The target is a TY-Chap central domain-containing protein from Propionibacterium sp.; the sequence used here may represent a single domain. Its site is a patch of β-strands and neighboring loops, where aromatic side chains lie among charged ones.

Target sequence: MTEPQLNQDVVNKVQDMLLAIAQGVTLVQKGVFSVRNGSARAFVEVRTRDTFSWVRIAIPLLRGVPASPELADFVAHDDSYIFGHLYLDKWDDGTAVFFVHSLLADYLDEAELGHALGGMMGVADDLDDELKARFGGERFHEDD

The binder is a nanobody of 112 residues, with this starting sequence: EVQLVESGGGLVQAGGSLRLSCVASGIDEVTNILAWYRQPPGNERDWVAHIFIDFESYADSVKGRFTVSRDNAKNTLYLQMNSLEPEDTATYYCWDKNNKIWGQGTLVTVSS

Residues are numbered sequentially along each chain, not by an antibody scheme. All structures and binding effects here come from computation, not experiment.

In the starting design, the binder's CDR1 loop meets target Val32, Glu45 and Trp91. CDR2 lies against target Phe43, Pro60, Trp91, Phe98 and Phe140, and CDR3 reaches target Asp89. The binder's framework residues Tyr37 and Trp47 both contact target Asp92.

The first mutant, p.Ser57Ala in CDR2, leaves predicted affinity about the same. The serine hydrogen-bonds to target Arg63 and Asp93, whereas alanine has no hydroxyl and only grazes Asp93. Those bonds seem to add little, perhaps because water can replace them. The starting design is retained.

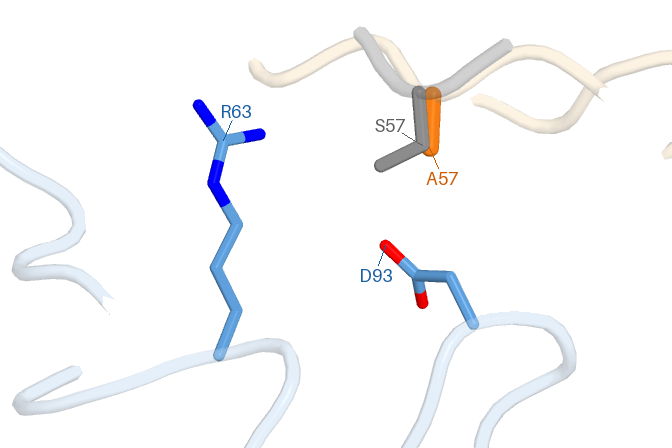
The p.Ser57Ala substitution, with the old side chain in gray, the new one in orange, and target Arg63 and Asp93 in blue. Only one of the repeated predictions is pictured each time, with dashes for its possible hydrogen bonds; the text follows the consensus of the predictions, so the two can differ.

In CDR1, p.Thr31Gln is computed to be neutral. Threonine makes only marginal contact with target Arg47, while the longer glutamine hydrogen-bonds to target Glu45. Binder Phe55 also gains contact with target Phe43. The additions bring no net advantage, and Thr31 stays.

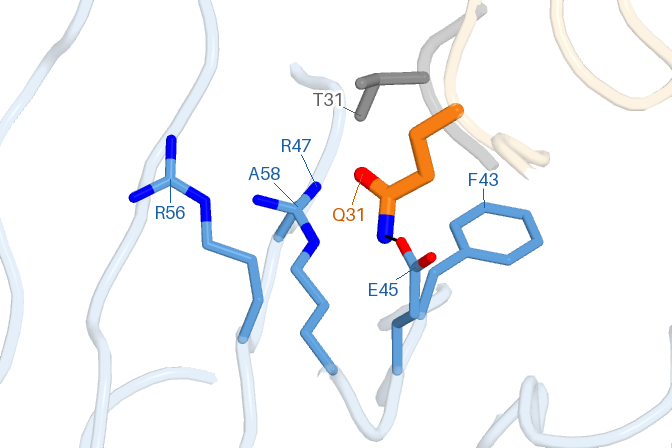
The p.Thr31Gln substitution with target Phe43, Glu45 and Arg47.

The substitution p.Val30Ile, also in CDR1, is predicted to be harmless but no improvement. Like valine, isoleucine rests against target Val32 and bonds through its backbone to target Glu45. It also touches target Gln29, and binder Phe55 again meets target Phe43. The extra carbon fits, but is not kept.

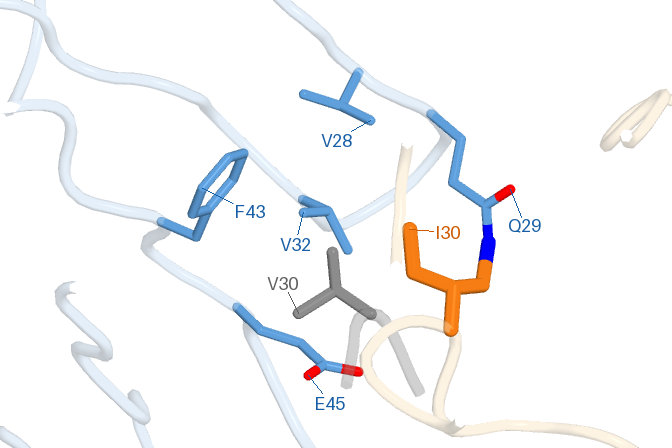
The p.Val30Ile substitution with target Gln29, Val32 and Glu45.

With p.Ile33Ala in CDR1, predicted affinity falls. Isoleucine lies against the indole ring of target Trp91, which a methyl group would probably cover poorly. That explanation remains an inference, because the mutant cannot be placed reliably on the target. Ile33 is retained.

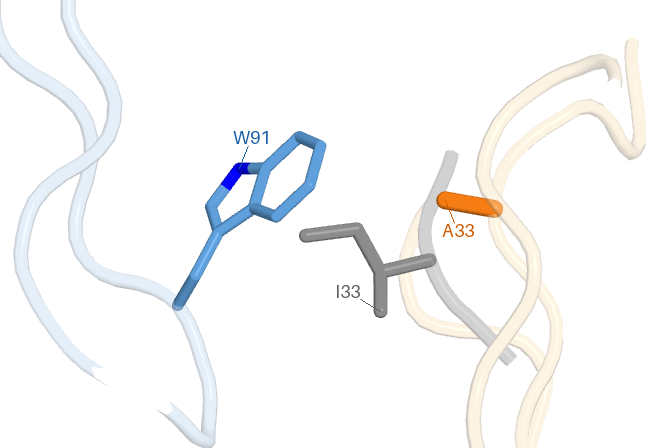
The p.Ile33Ala substitution beside target Trp91.

The CDR2 charge reversal p.Glu56Lys matches the starting design in silico. Both residues hydrogen-bond to target Arg63 through the backbone, which may explain why the side chain's charge matters so little. The substitution is set aside.

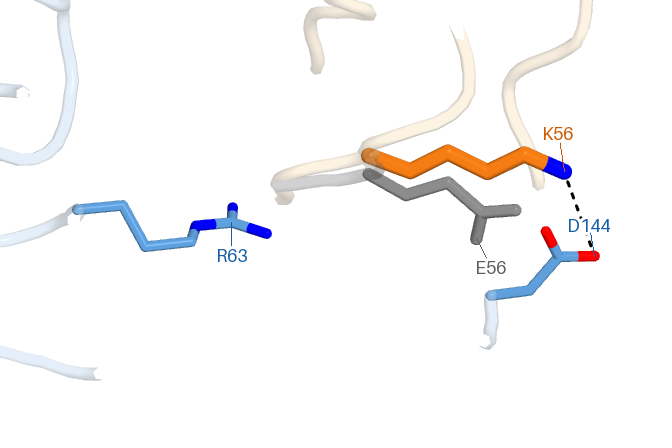
The p.Glu56Lys substitution with target Arg63 and Asp144.

With p.Asp28Ile in CDR1, predicted affinity rises. Aspartate only brushes target Glu45, itself an acid. In the mutant, the backbones of binder Ile28 and Val30 both hydrogen-bond to target Gln29. Since these are main-chain bonds, the benefit may come from shedding a negative charge and letting the loop settle differently. This mutant becomes the best design so far.

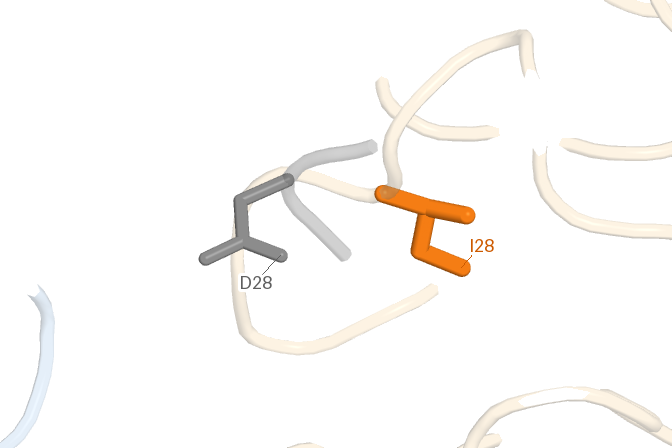
The p.Asp28Ile substitution, with the previous binder superimposed on the new pose.

On that background, p.Ser57Lys in CDR2 makes no clear difference to predicted affinity. Serine's hydrogen bonds to target Arg63 and Asp93 give way to salt bridges with target Asp93 and Glu138. Binder His50 also gains contact with target Asp93, and binder Lys97 with target Trp91. The cost of desolvating the charges may cancel these gains. Ser57 stays.

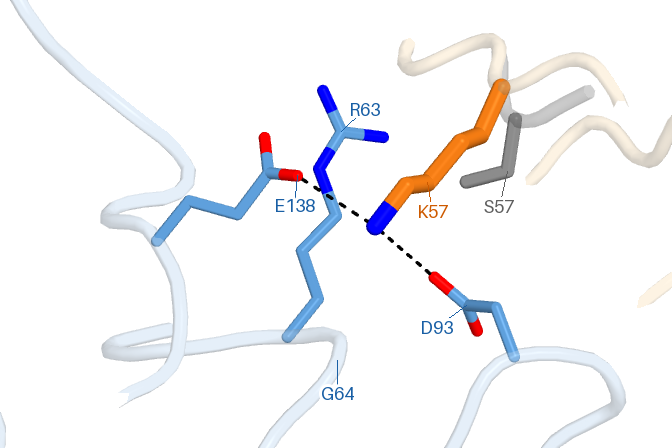
The p.Ser57Lys substitution with target Arg63, Asp93 and Glu138.

The CDR1 mutant p.Val30Glu underperforms the best design so far in silico. Valine now sits against target Gln29 and bonds to it through the backbone. Glutamate loses both interactions and lies against target Val32 instead. Because isoleucine is tolerated here, the likely difficulty is a negative charge in a partly nonpolar spot near target Glu45. Valine is kept.

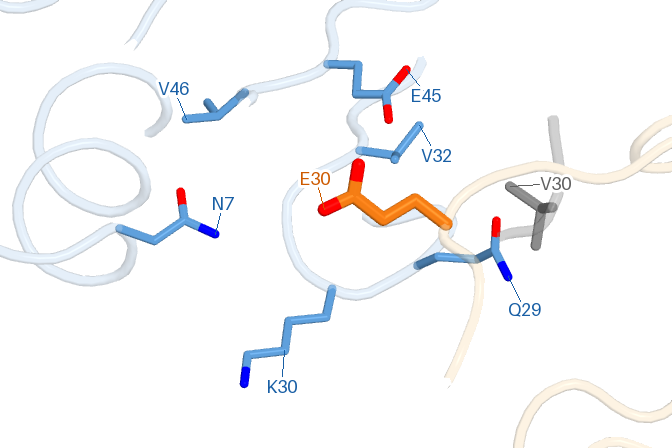
The p.Val30Glu substitution with target Gln29, Val32 and Glu45, the previous binder superimposed on the new pose.

In CDR2, p.Phe55Ser is computed to be unfavorable. The phenyl ring contacts target Phe43 and Phe140. Serine still touches Phe140 and adds a hydrogen bond to target Arg63, but loses Phe43. A polar bond apparently cannot repay the lost aromatic packing, so Phe55 remains.

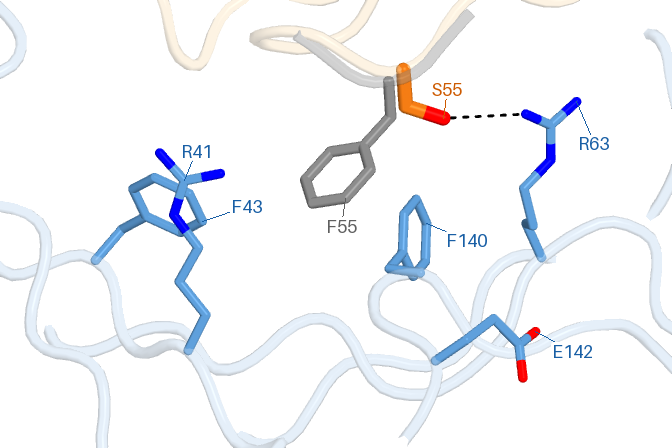
The p.Phe55Ser substitution with target Phe43, Arg63 and Phe140.

At the end of CDR1, p.Ala35His is predicted to be harmful. Alanine and histidine each make only glancing contact with target Asp92, so the contacts do not explain the result. Alanine is retained.

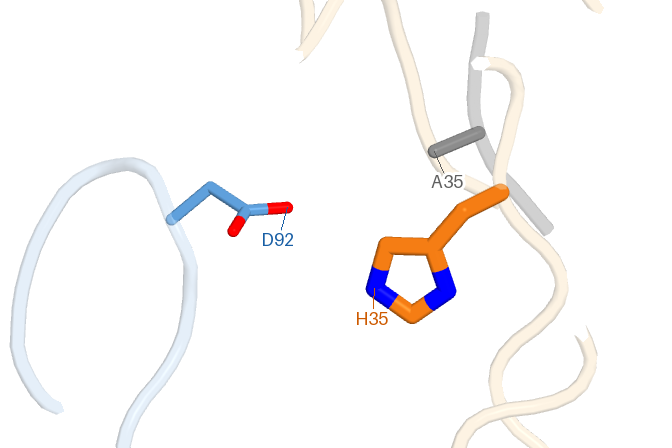
The p.Ala35His substitution beside target Asp92.

With p.Lys97Trp in CDR3, predicted affinity falls sharply. Lysine forms a salt bridge with target Asp89, which a neutral indole cannot reproduce. No dependable binding pose emerges for the mutant, so lost charge and added bulk are both possible causes. The substitution is rejected.

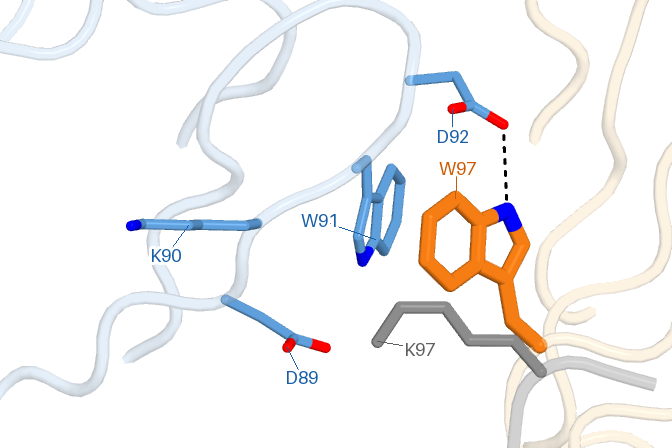
The p.Lys97Trp substitution with target Asp89, Lys90, Trp91 and Asp92.

Back in CDR1, p.Glu29Ser is predicted to be helpful. Glutamate holds its negative charge close to that of target Glu45, whereas the small, neutral serine hydrogen-bonds to the same residue. Exchanging repulsion for attraction plausibly accounts for the gain. Ser29 joins Ile28 in the best design so far.

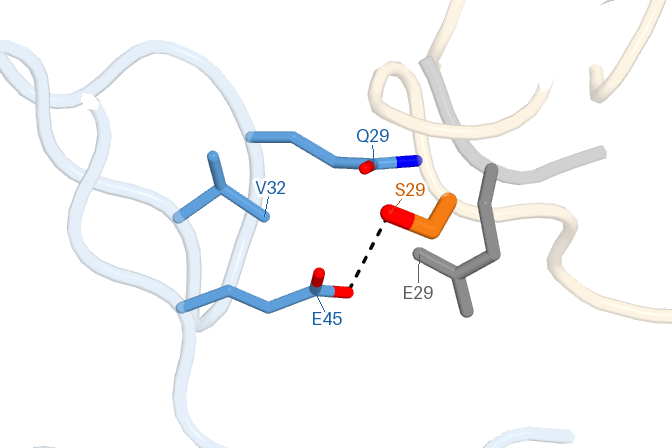
The p.Glu29Ser substitution with target Gln29, Val32 and Glu45.

The CDR1 mutant p.Ile33Tyr outperforms that design in silico. Tyrosine preserves isoleucine's contact with target Trp91 and adds hydrogen bonds to the backbone and side chain of target Asp92. Together with the alanine result, this suggests that the position needs bulk against the indole and benefits from a polar tip that reaches the loop. Tyr33 is carried forward.

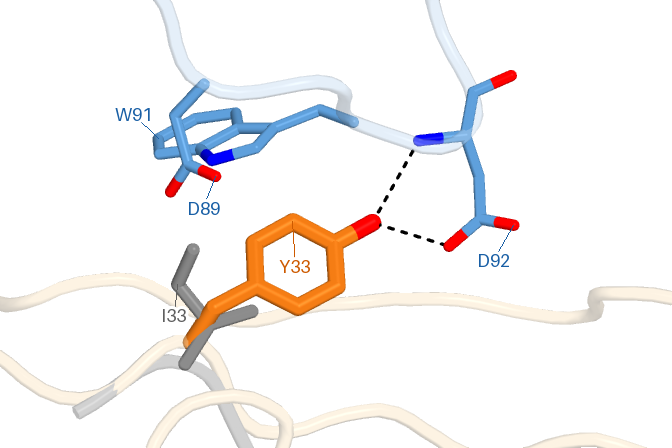
The p.Ile33Tyr substitution with target Asp89, Trp91 and Asp92.

The CDR3 charge reversal p.Lys97Glu is computed to be strongly unfavorable. The salt bridge to target Asp89 and a hydrogen bond to the backbone of target Lys90 both disappear, leaving two carboxylates close together. Tryptophan and glutamate differ greatly, yet both lack a positive charge, which points to that charge as the important feature. Lys97 stays.

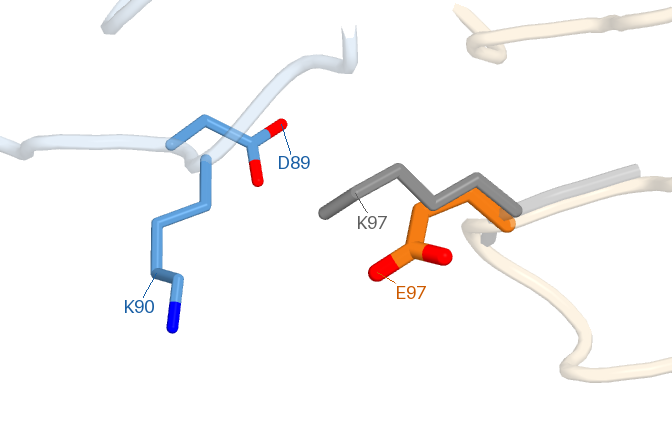
The p.Lys97Glu substitution with target Asp89 and Lys90.

With p.Phe52Tyr in CDR2, predicted affinity holds steady. Either ring nestles among target Pro60, Trp91, Phe98 and Phe140, and the added hydroxyl finds no hydrogen-bond partner on the target. Binder Val30 gains contact with target Val32, without evident benefit. Phenylalanine is kept.

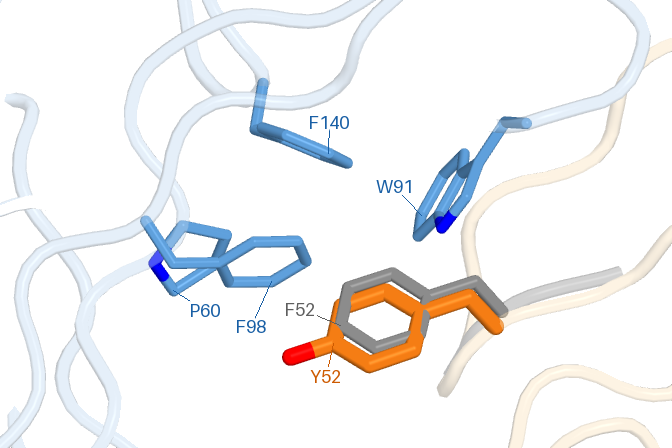
The p.Phe52Tyr substitution among target Pro60, Trp91, Phe98 and Phe140.

Repeated in the altered CDR1, p.Val30Ile is again computed to be neutral. Valine and isoleucine each lean on target Gln29 and bond to it through the backbone, so the larger side chain appears to add nothing. Val30 remains.

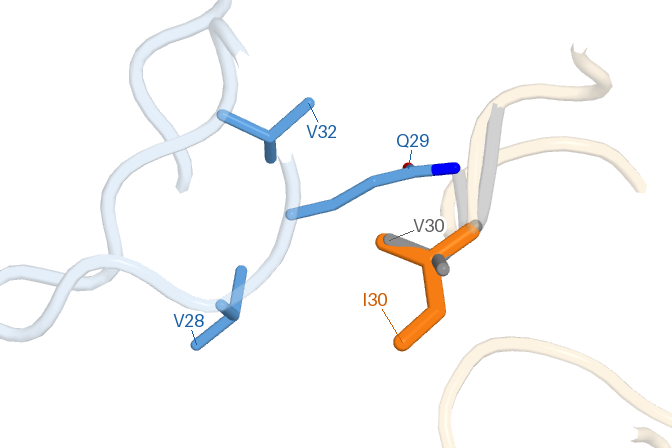
The p.Val30Ile substitution with target Val28, Gln29 and Val32.

The best design overall combines p.Asp28Ile, p.Glu29Ser and p.Ile33Tyr, all in CDR1. It far outperforms the starting design in silico, and its interface is predicted with confidence.

Final sequence: EVQLVESGGGLVQAGGSLRLSCVASGIISVTNYLAWYRQPPGNERDWVAHIFIDFESYADSVKGRFTVSRDNAKNTLYLQMNSLEPEDTATYYCWDKNNKIWGQGTLVTVSS

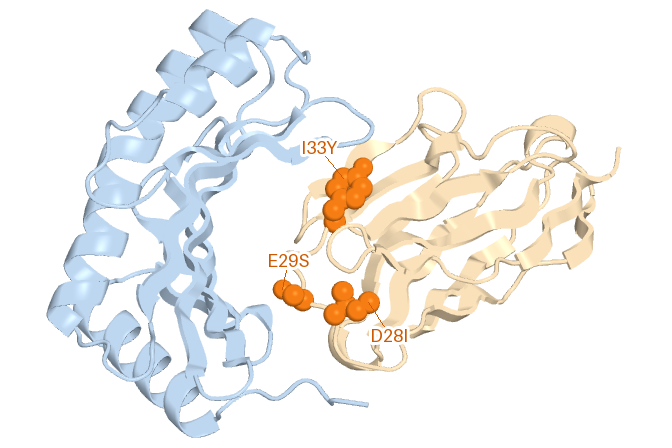
The final complex, with the target in pale blue, the binder in pale orange, and the side chains that differ from the start as orange spheres.

Against this target, the predictions favor a binder that covers the aromatic patch and complements the acids around it. Binder position 97 calls for a positive charge, supplied by lysine, opposite target Asp89. Position 33 does best with tyrosine, which covers target Trp91 and bonds to target Asp92. Binder Phe55 is preferred over serine beside target Phe140, and either phenylalanine or tyrosine at binder position 52 suits the cluster around target Pro60 and Phe98.

Near target Gln29 and Glu45, the predictions favor an uncharged stretch of CDR1: isoleucine at 28, a small hydrogen-bond donor such as serine at 29, and valine or isoleucine at 30. Binder positions 31, 56 and 57 accept the substitutions tried but gain nothing from them. The choices to avoid in the binder are acidic side chains at 28 to 30, small ones at 33 and 55, histidine at 35 and, above all, loss of the positive charge at 97.